A nanobody against a MoaD/ThiS family protein

The binder covers an exposed beta strand of its target, along with neighbouring loops and part of a helix, a surface where hydrophobic side chains sit among charged ones. The target is a MoaD/ThiS family protein from an Anaerolineae bacterium, and the binder is a nanobody. All structures and outcomes here come from computation, not from experiment.

Target sequence: MNPFHPFPQSVDSALLQVGVRMANAMHVRVRIFATLLRHVPDLRPGTFLDMDLPQGATILDLIQRLQLPVEEVKVAFVNGRSRPFDWPLQEGDEVGLFPAIAGG

Starting nanobody: QVQLVESGGGLVQAGDSLRLACAASGITSSIYAMGWFRQAPGKEREYIARISIDVGATYYADSVKGRYTISRDNAKNTAYLQMNSLKPEDTANYYCAAALFIRSEGVEESFRYWGQGTQVTVSS

Co-folded model of the target and the binder:
Amino acid sequence: MNPFHPFPQSVDSALLQVGVRMANAMHVRVRIFATLLRHVPDLRPGTFLDMDLPQGATILDLIQRLQLPVEEVKVAFVNGRSRPFDWPLQEGDEVGLFPAIAGG
Amino acid sequence: QVQLVESGGGLVQAGDSLRLACAASGITSSIYAMGWFRQAPGKEREYIARISIDVGATYYADSVKGRYTISRDNAKNTAYLQMNSLKPEDTANYYCAAALFIRSEGVEESFRYWGQGTQVTVSS
Repeated sequence: MNPFHPFPQSVDSALLQVGVRMANAMHVRVRIFATLLRHVPDLRPGTFLDMDLPQGATILDLIQRLQLPVEEVKVAFVNGRSRPFDWPLQEGDEVGLFPAIAGG
Repeated sequence: QVQLVESGGGLVQAGDSLRLACAASGITSSIYAMGWFRQAPGKEREYIARISIDVGATYYADSVKGRYTISRDNAKNTAYLQMNSLKPEDTANYYCAAALFIRSEGVEESFRYWGQGTQVTVSS
């Protein structure tokens, strides 16, 4: 906590100055690759999305919140390492989601 | 395929409070965040508040922090902006907006759907 904002002397509760919900949310950044981008038409390749998720959310929860078809996501990376979809995410994680490259 | 309708604007006096509402319809399950922008005559549009739908995480511009509160009622697909201690400088057309995703760069540009606006006029 870095109180850049002055706490007013006339306010009895300094806790009302906090505008961030810290107890029940975590923030992650997500990149979506290759053919998965067709499900997010406004997203340019290589762009991170900011996602606030409930504490304890997994990679699977993230995929579902992004409304990606789970069967199309083959690999998920968290901070550069491949992880299973039941992997719990943590504050500040960077997630990459990749499809299979299928020839048909 | 999301429509947004603002309501609650009007003429008030300095120091008054006002509550704006933004009702979303259409494919609302795709909405990740709702936000409020304002534009005073002759000025650029200002991004003033946002709430994430799932967890209720909020953002406020410094110009309104401490005076405005954004909230949502997910059962009604509605976001609210409670505006307290209004000043003549708050006079603007207020726009509700919705985003399906928030990009880390270009947060304001992430808002894809827009209402038509509701006028708030604060007289001294």

Residues are numbered sequentially along each chain, not by an antibody scheme. Each trial adds mutations to the reference, the best design so far.

What happens when the nanobody's CDR3 takes F101->V and R112->K together? The pair comes out ahead in the prediction and is carried forward. F101 rested against the target's V40, L49 and L66, while the smaller valine reaches only V40 and L49. R112 formed a salt bridge with target D42, which the lysine only grazes. The pose shifts, but these thinner contacts do not explain the gain, and neither mutation can be credited alone.

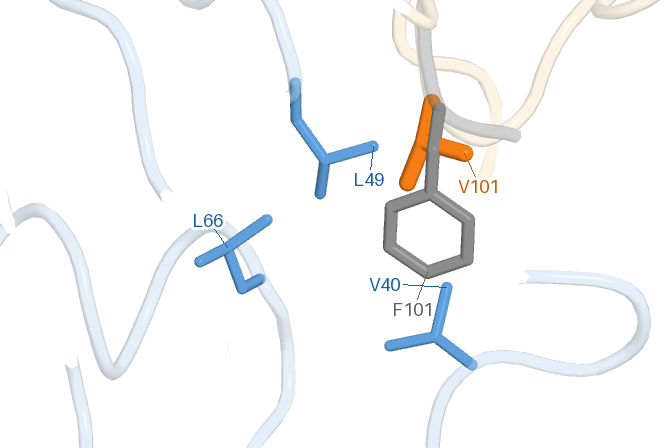
F101->V beside target V40, L49 and L66, with the old side chain gray, the new one orange and target residues blue. Only one of the repeated predictions is pictured each time, with dashes for its possible hydrogen bonds; the discussion ignores those that don't recur across predictions.

How does T58->R in CDR2 fare? It is expected to hurt, so the reference stays. The threonine brushed target V20, and the arginine merely brushes G19. The binder shifts, and its I31 loses a backbone hydrogen bond to target R65, so the cost may be indirect.

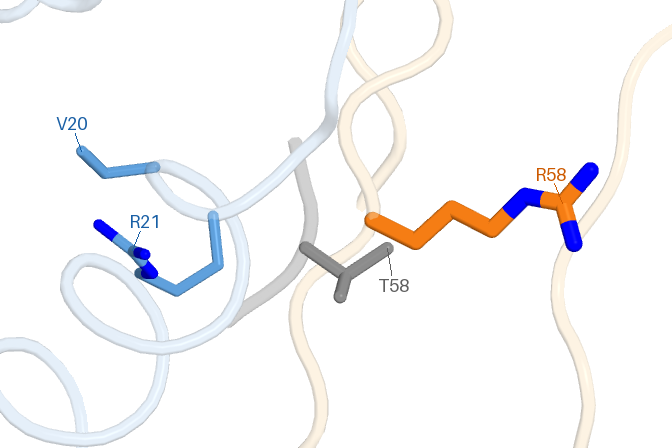
T58->R with target V20 and R21.

What about reversing a CDR3 charge with R103->D? This trial falls far behind in the prediction. R103 lay against target L43 and T47, close to the like charge of R44. An acid might seem a better neighbour, yet no reliable pose emerges. Arginine's long chain may provide packing that a short aspartate cannot.

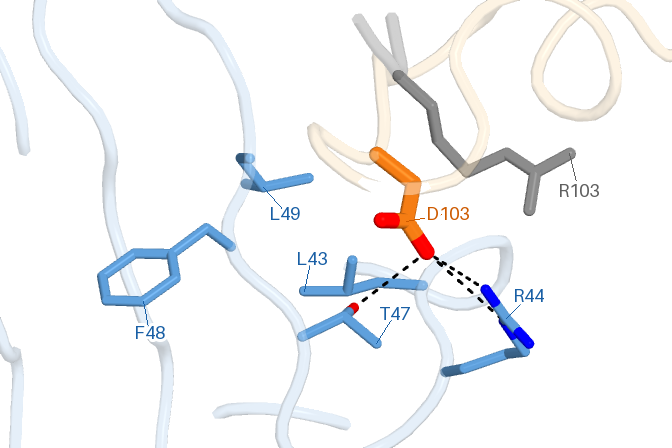
R103->D with target L43, R44 and T47.

What does Y32->K do in CDR1? It is predicted to be strongly deleterious. The tyrosine packed against target M51 and hydrogen-bonded to the backbone of target D52, whereas the lysine variant cannot be placed with confidence. A flexible, charged chain is probably a poor substitute for a ring that both covers methionine and positions a hydroxyl.

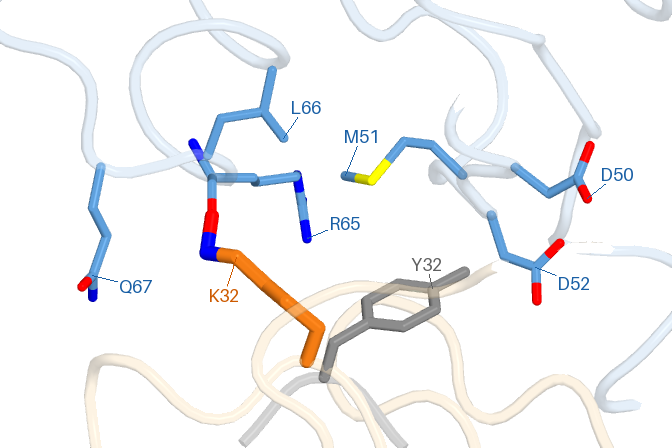
Y32->K with target M51, D52 and R65.

Where does A57->V in CDR2 leave the design? It is predicted to be beneficial and joins the reference. Both side chains lean on target D52, and valine may fill the space more fully. As the pose adjusts, binder K112 gains a salt bridge to target D42, while binder Y59 loses its hydrogen bond to target D52.

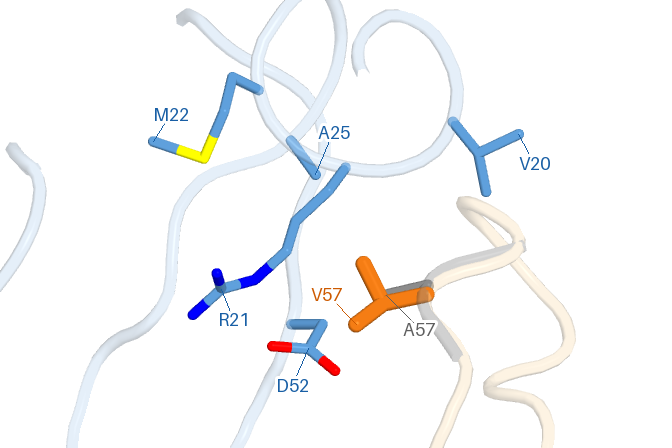
A57->V with target M22, A25 and D52.

And T58->A next door? This mutation is expected to help and is kept. Neither residue holds a steady contact with the target. Elsewhere, binder S52 now packs against target D52, and both S52 and Y59 hydrogen-bond to it. Binder Y32 gives up a hydrogen bond to that aspartate, and R103 one to the backbone of target D42. A small residue here may let CDR2 settle differently.

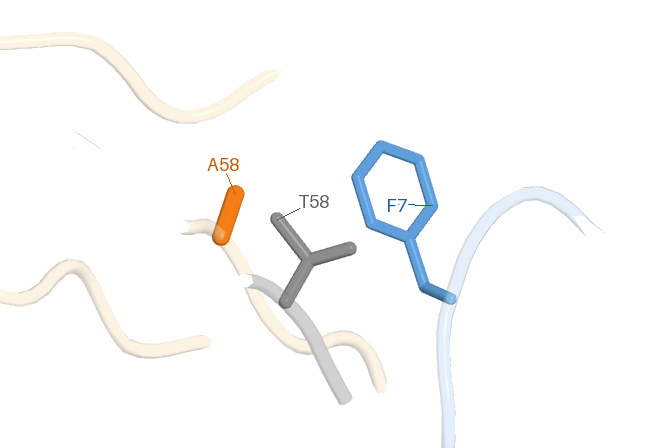
T58->A with target F7.

How do V55->I and I102->L work as a pair? They come out far behind in the prediction. Binder V55 nestled among target A25, D52, L53 and P54, and isoleucine no longer meets A25. L102 keeps the backbone pairing of I102 with target D50. The shifted binder regains the Y32 hydrogen bond to target D52, but loses the bonds from I31 to R65 and S52 to D52, and the packing of K112 on D42. This trial cannot apportion the blame.

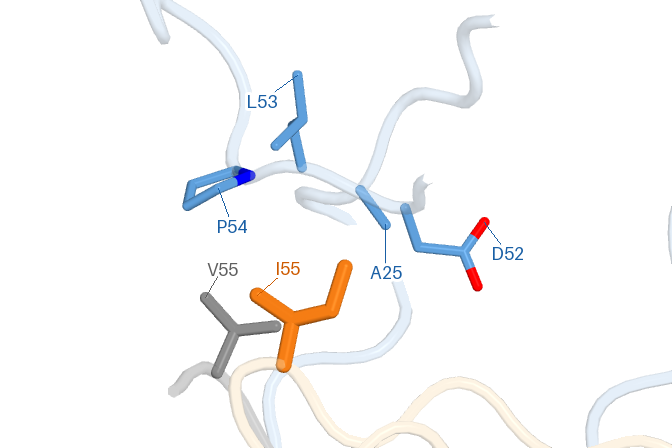
V55->I with target A25, D52, L53 and P54.

What follows from S29->Y with S104->G? The combination is expected to hurt badly. Binder position 29 only skims target R65 and Q67, before and after. S104 packed on target F48 and hydrogen-bonded to its backbone and to D50, while glycine retains just the backbone-to-backbone link with F48. That loss is the likelier cause, though the pose also moves and binder R103 regains its bond to the backbone of target D42.

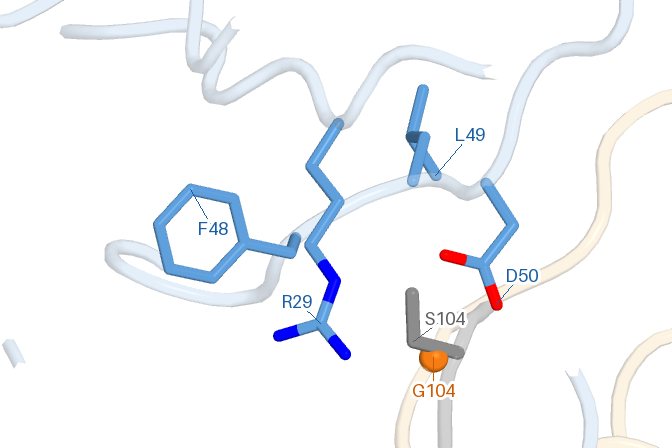
S104->G with target F48, L49 and D50.

What is the effect of an aromatic ring, V55->F? The prediction puts it far behind. Phenylalanine touches the same target residues as valine, but binder S52 stops packing on target D52 and Y59 loses its hydrogen bond there. The extra bulk may prop CDR2 away from the strand.

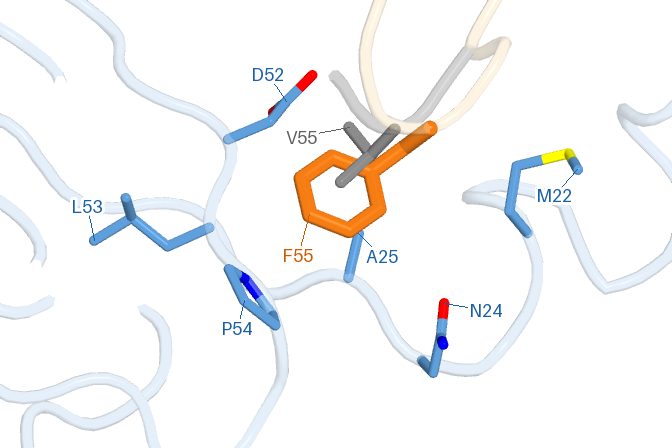
V55->F with target A25, D52, L53 and P54.

How does the design respond to Y32->S plus K112->R? The pair is predicted to be deleterious. Serine loses the tyrosine's hold on target M51 and D52 and just grazes R65. Arginine keeps the salt bridge to target D42 but packs on P41 instead, as binder L100 now does too. The pose shifts, and binder S52 loses its hydrogen bond to target D52. The missing ring is a plausible cause, but it is not isolated.

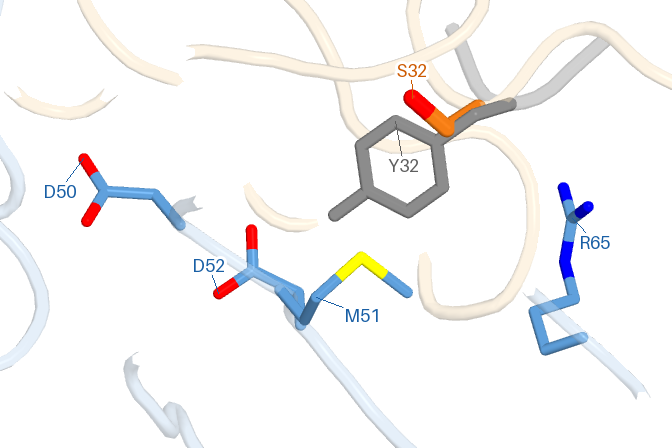
Y32->S with target M51, D52 and R65.

What if G56->N accompanies R103->D on the present reference? The design comes out behind in the prediction. Binder position 56 has no stable contact either way. This time D103 can be placed, forming a salt bridge with target R44 and both packing against and hydrogen-bonding to T47. However, the contact with target L43 goes, as do the S104 hydrogen bond to target D50 and the K112 salt bridge to target D42. The new charge pair apparently does not repay these losses.

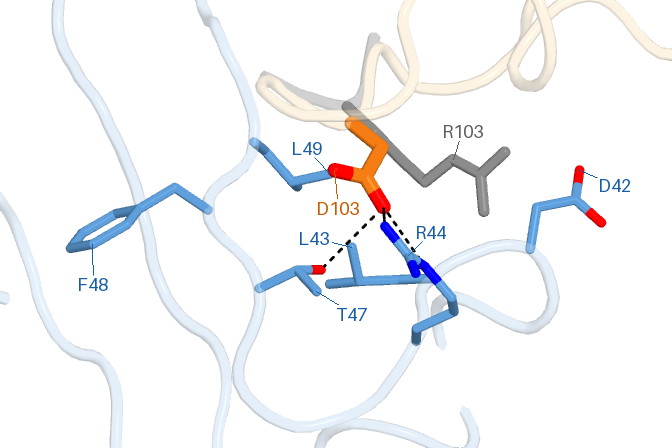
R103->D with target D42, L43, R44 and T47.

Does polarity matter in V55->T? This mutation is expected to hurt a great deal. Threonine has nearly valine's shape and meets the same target A25, D52, L53 and P54, so the contacts alone offer no explanation. Burying a hydroxyl in place of a methyl may be costly. With the larger replacements, this suggests a site selective for both size and hydrophobicity.

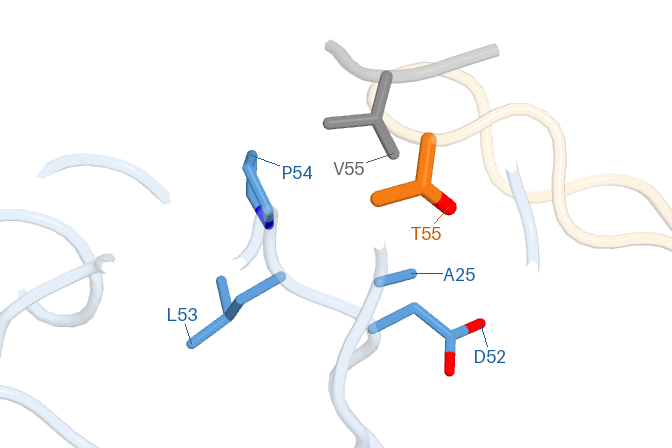
V55->T with target A25, D52, L53 and P54.

What does I102->L do alone? It is predicted to be deleterious, though less so than with V55->I, which hints that both mutations contributed. The backbone bond to target D50 survives, and the pose shifts. Contacts leave the result unexplained, but beta-branched isoleucine may better support an extended backbone.

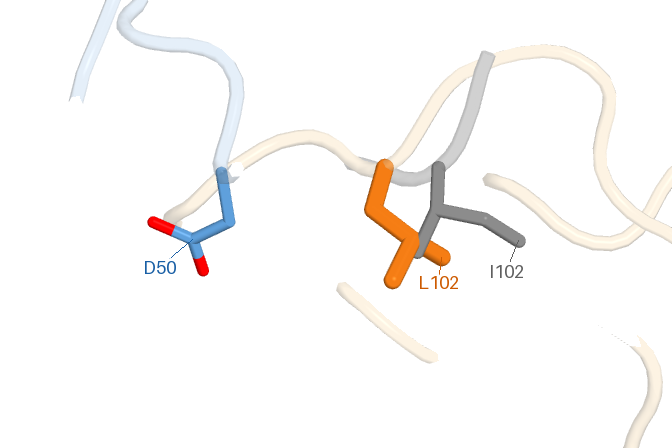
I102->L with target D50.

How does a large side chain, S104->F, compare? It comes out behind in the prediction. The ring lies against target R29, F48 and D50, and the backbone pairing with F48 persists. Serine's other hydrogen bonds, to D50 and the F48 backbone, disappear, and added packing seems not to replace them.

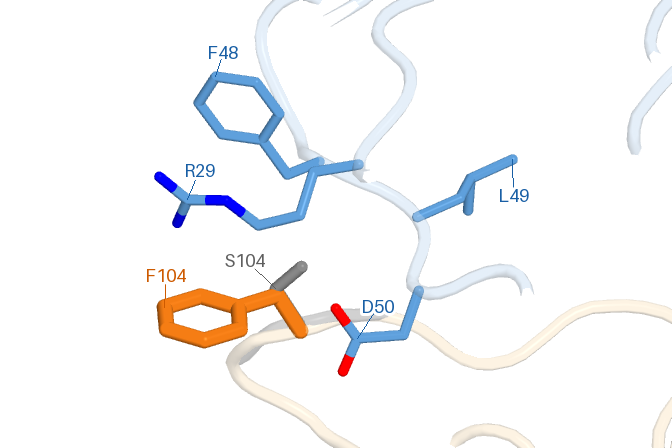
S104->F with target R29, F48 and D50.

What comes of V57->H? It is predicted to be strongly deleterious. Valine in the reference touches target M22 and D52. Histidine still packs on D52 and adds a hydrogen bond to it, but leaves M22. In the altered pose, binder R103 bonds to the backbone of target D42 while K112 stops packing on that residue. A compact nonpolar group appears to suit this spot better.

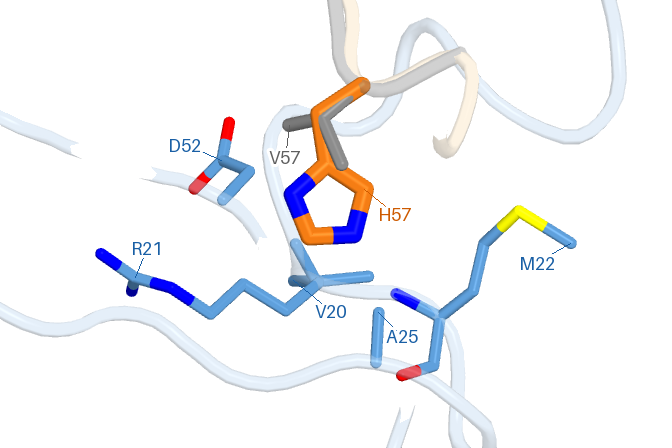
V57->H with target M22, A25 and D52, the old binder laid onto the new pose.

And S104->G by itself? It lands far behind in the prediction, so it could account for the earlier result with S29->Y. Again only the backbone pairing with target F48 remains, and the pose moves, although binder Y32 gains a hydrogen bond to target D52. Glycine loses the packing as well as the hydroxyl, which may be why it fares worse than phenylalanine.

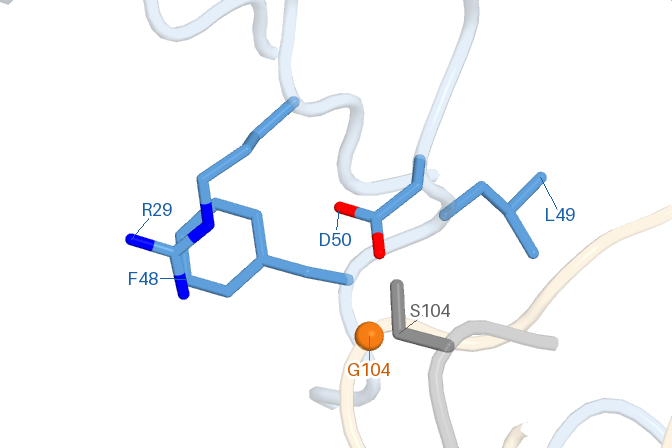
S104->G with target R29, F48 and D50.

What do Y32->R and S52->N do together? They are expected to hurt severely. Binder Y32 held target M51 and the D52 backbone, and binder S52 packed against and hydrogen-bonded to target D52. With both replaced, no dependable pose is found. The effects cannot be separated, but every design lacking this tyrosine trails its reference.

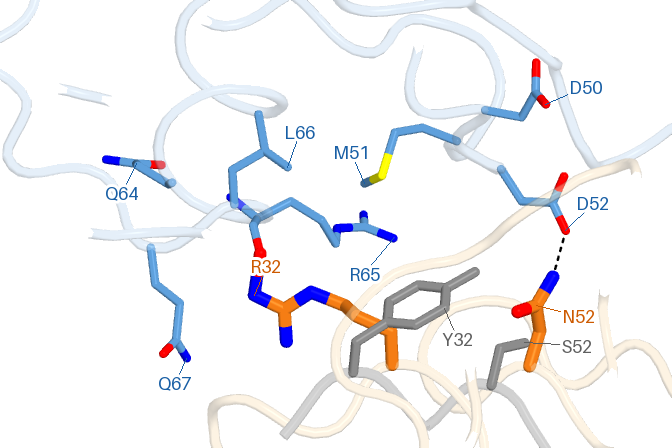
Y32->R and S52->N with target M51, D52 and R65.

The best design overall carries A57->V, T58->A, F101->V and R112->K. It comes out far ahead of the start in the prediction, with a confidently modelled interface.

Final nanobody: QVQLVESGGGLVQAGDSLRLACAASGITSSIYAMGWFRQAPGKEREYIARISIDVGVAYYADSVKGRYTISRDNAKNTAYLQMNSLKPEDTANYYCAAALVIRSEGVEESFKYWGQGTQVTVSS

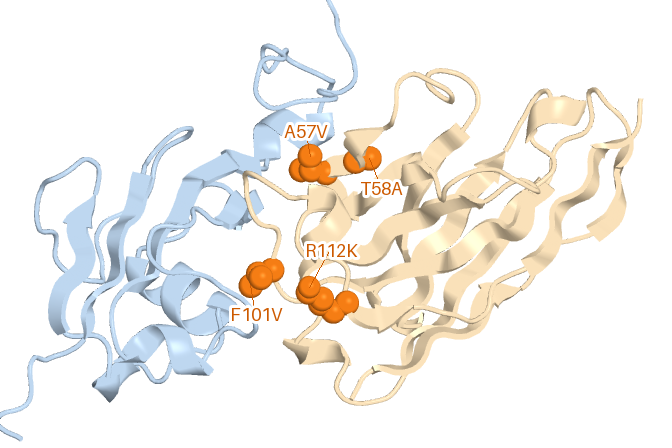
The whole final complex, with the target pale blue, the binder pale orange and side chains that differ from the start as orange spheres.

What does this target want from a binder? The predictions favor a CDR3 that pairs its backbone with target F48 and D50, using isoleucine at binder position 102 and serine's small hydroxyl at 104. They favor tyrosine at 32 against target M51, valine at 55 among target A25, L53 and P54, and valine at 57 beside target M22. Binder S52 and Y59 supply hydroxyls to target D52, with a small alanine at 58 nearby.

Around this core, binder V101 covers target V40 and L49, and R103 lies along target L43 and T47. Binder K112 pairs with target D42 and binder D54 with target R65, though the latter was never varied. The predictions disfavor extra bulk or polarity at 55, histidine at 57, arginine at 58, an acid at 103, and losing the ring at 32 or the hydroxyl at 104, even where a replacement offers a new contact.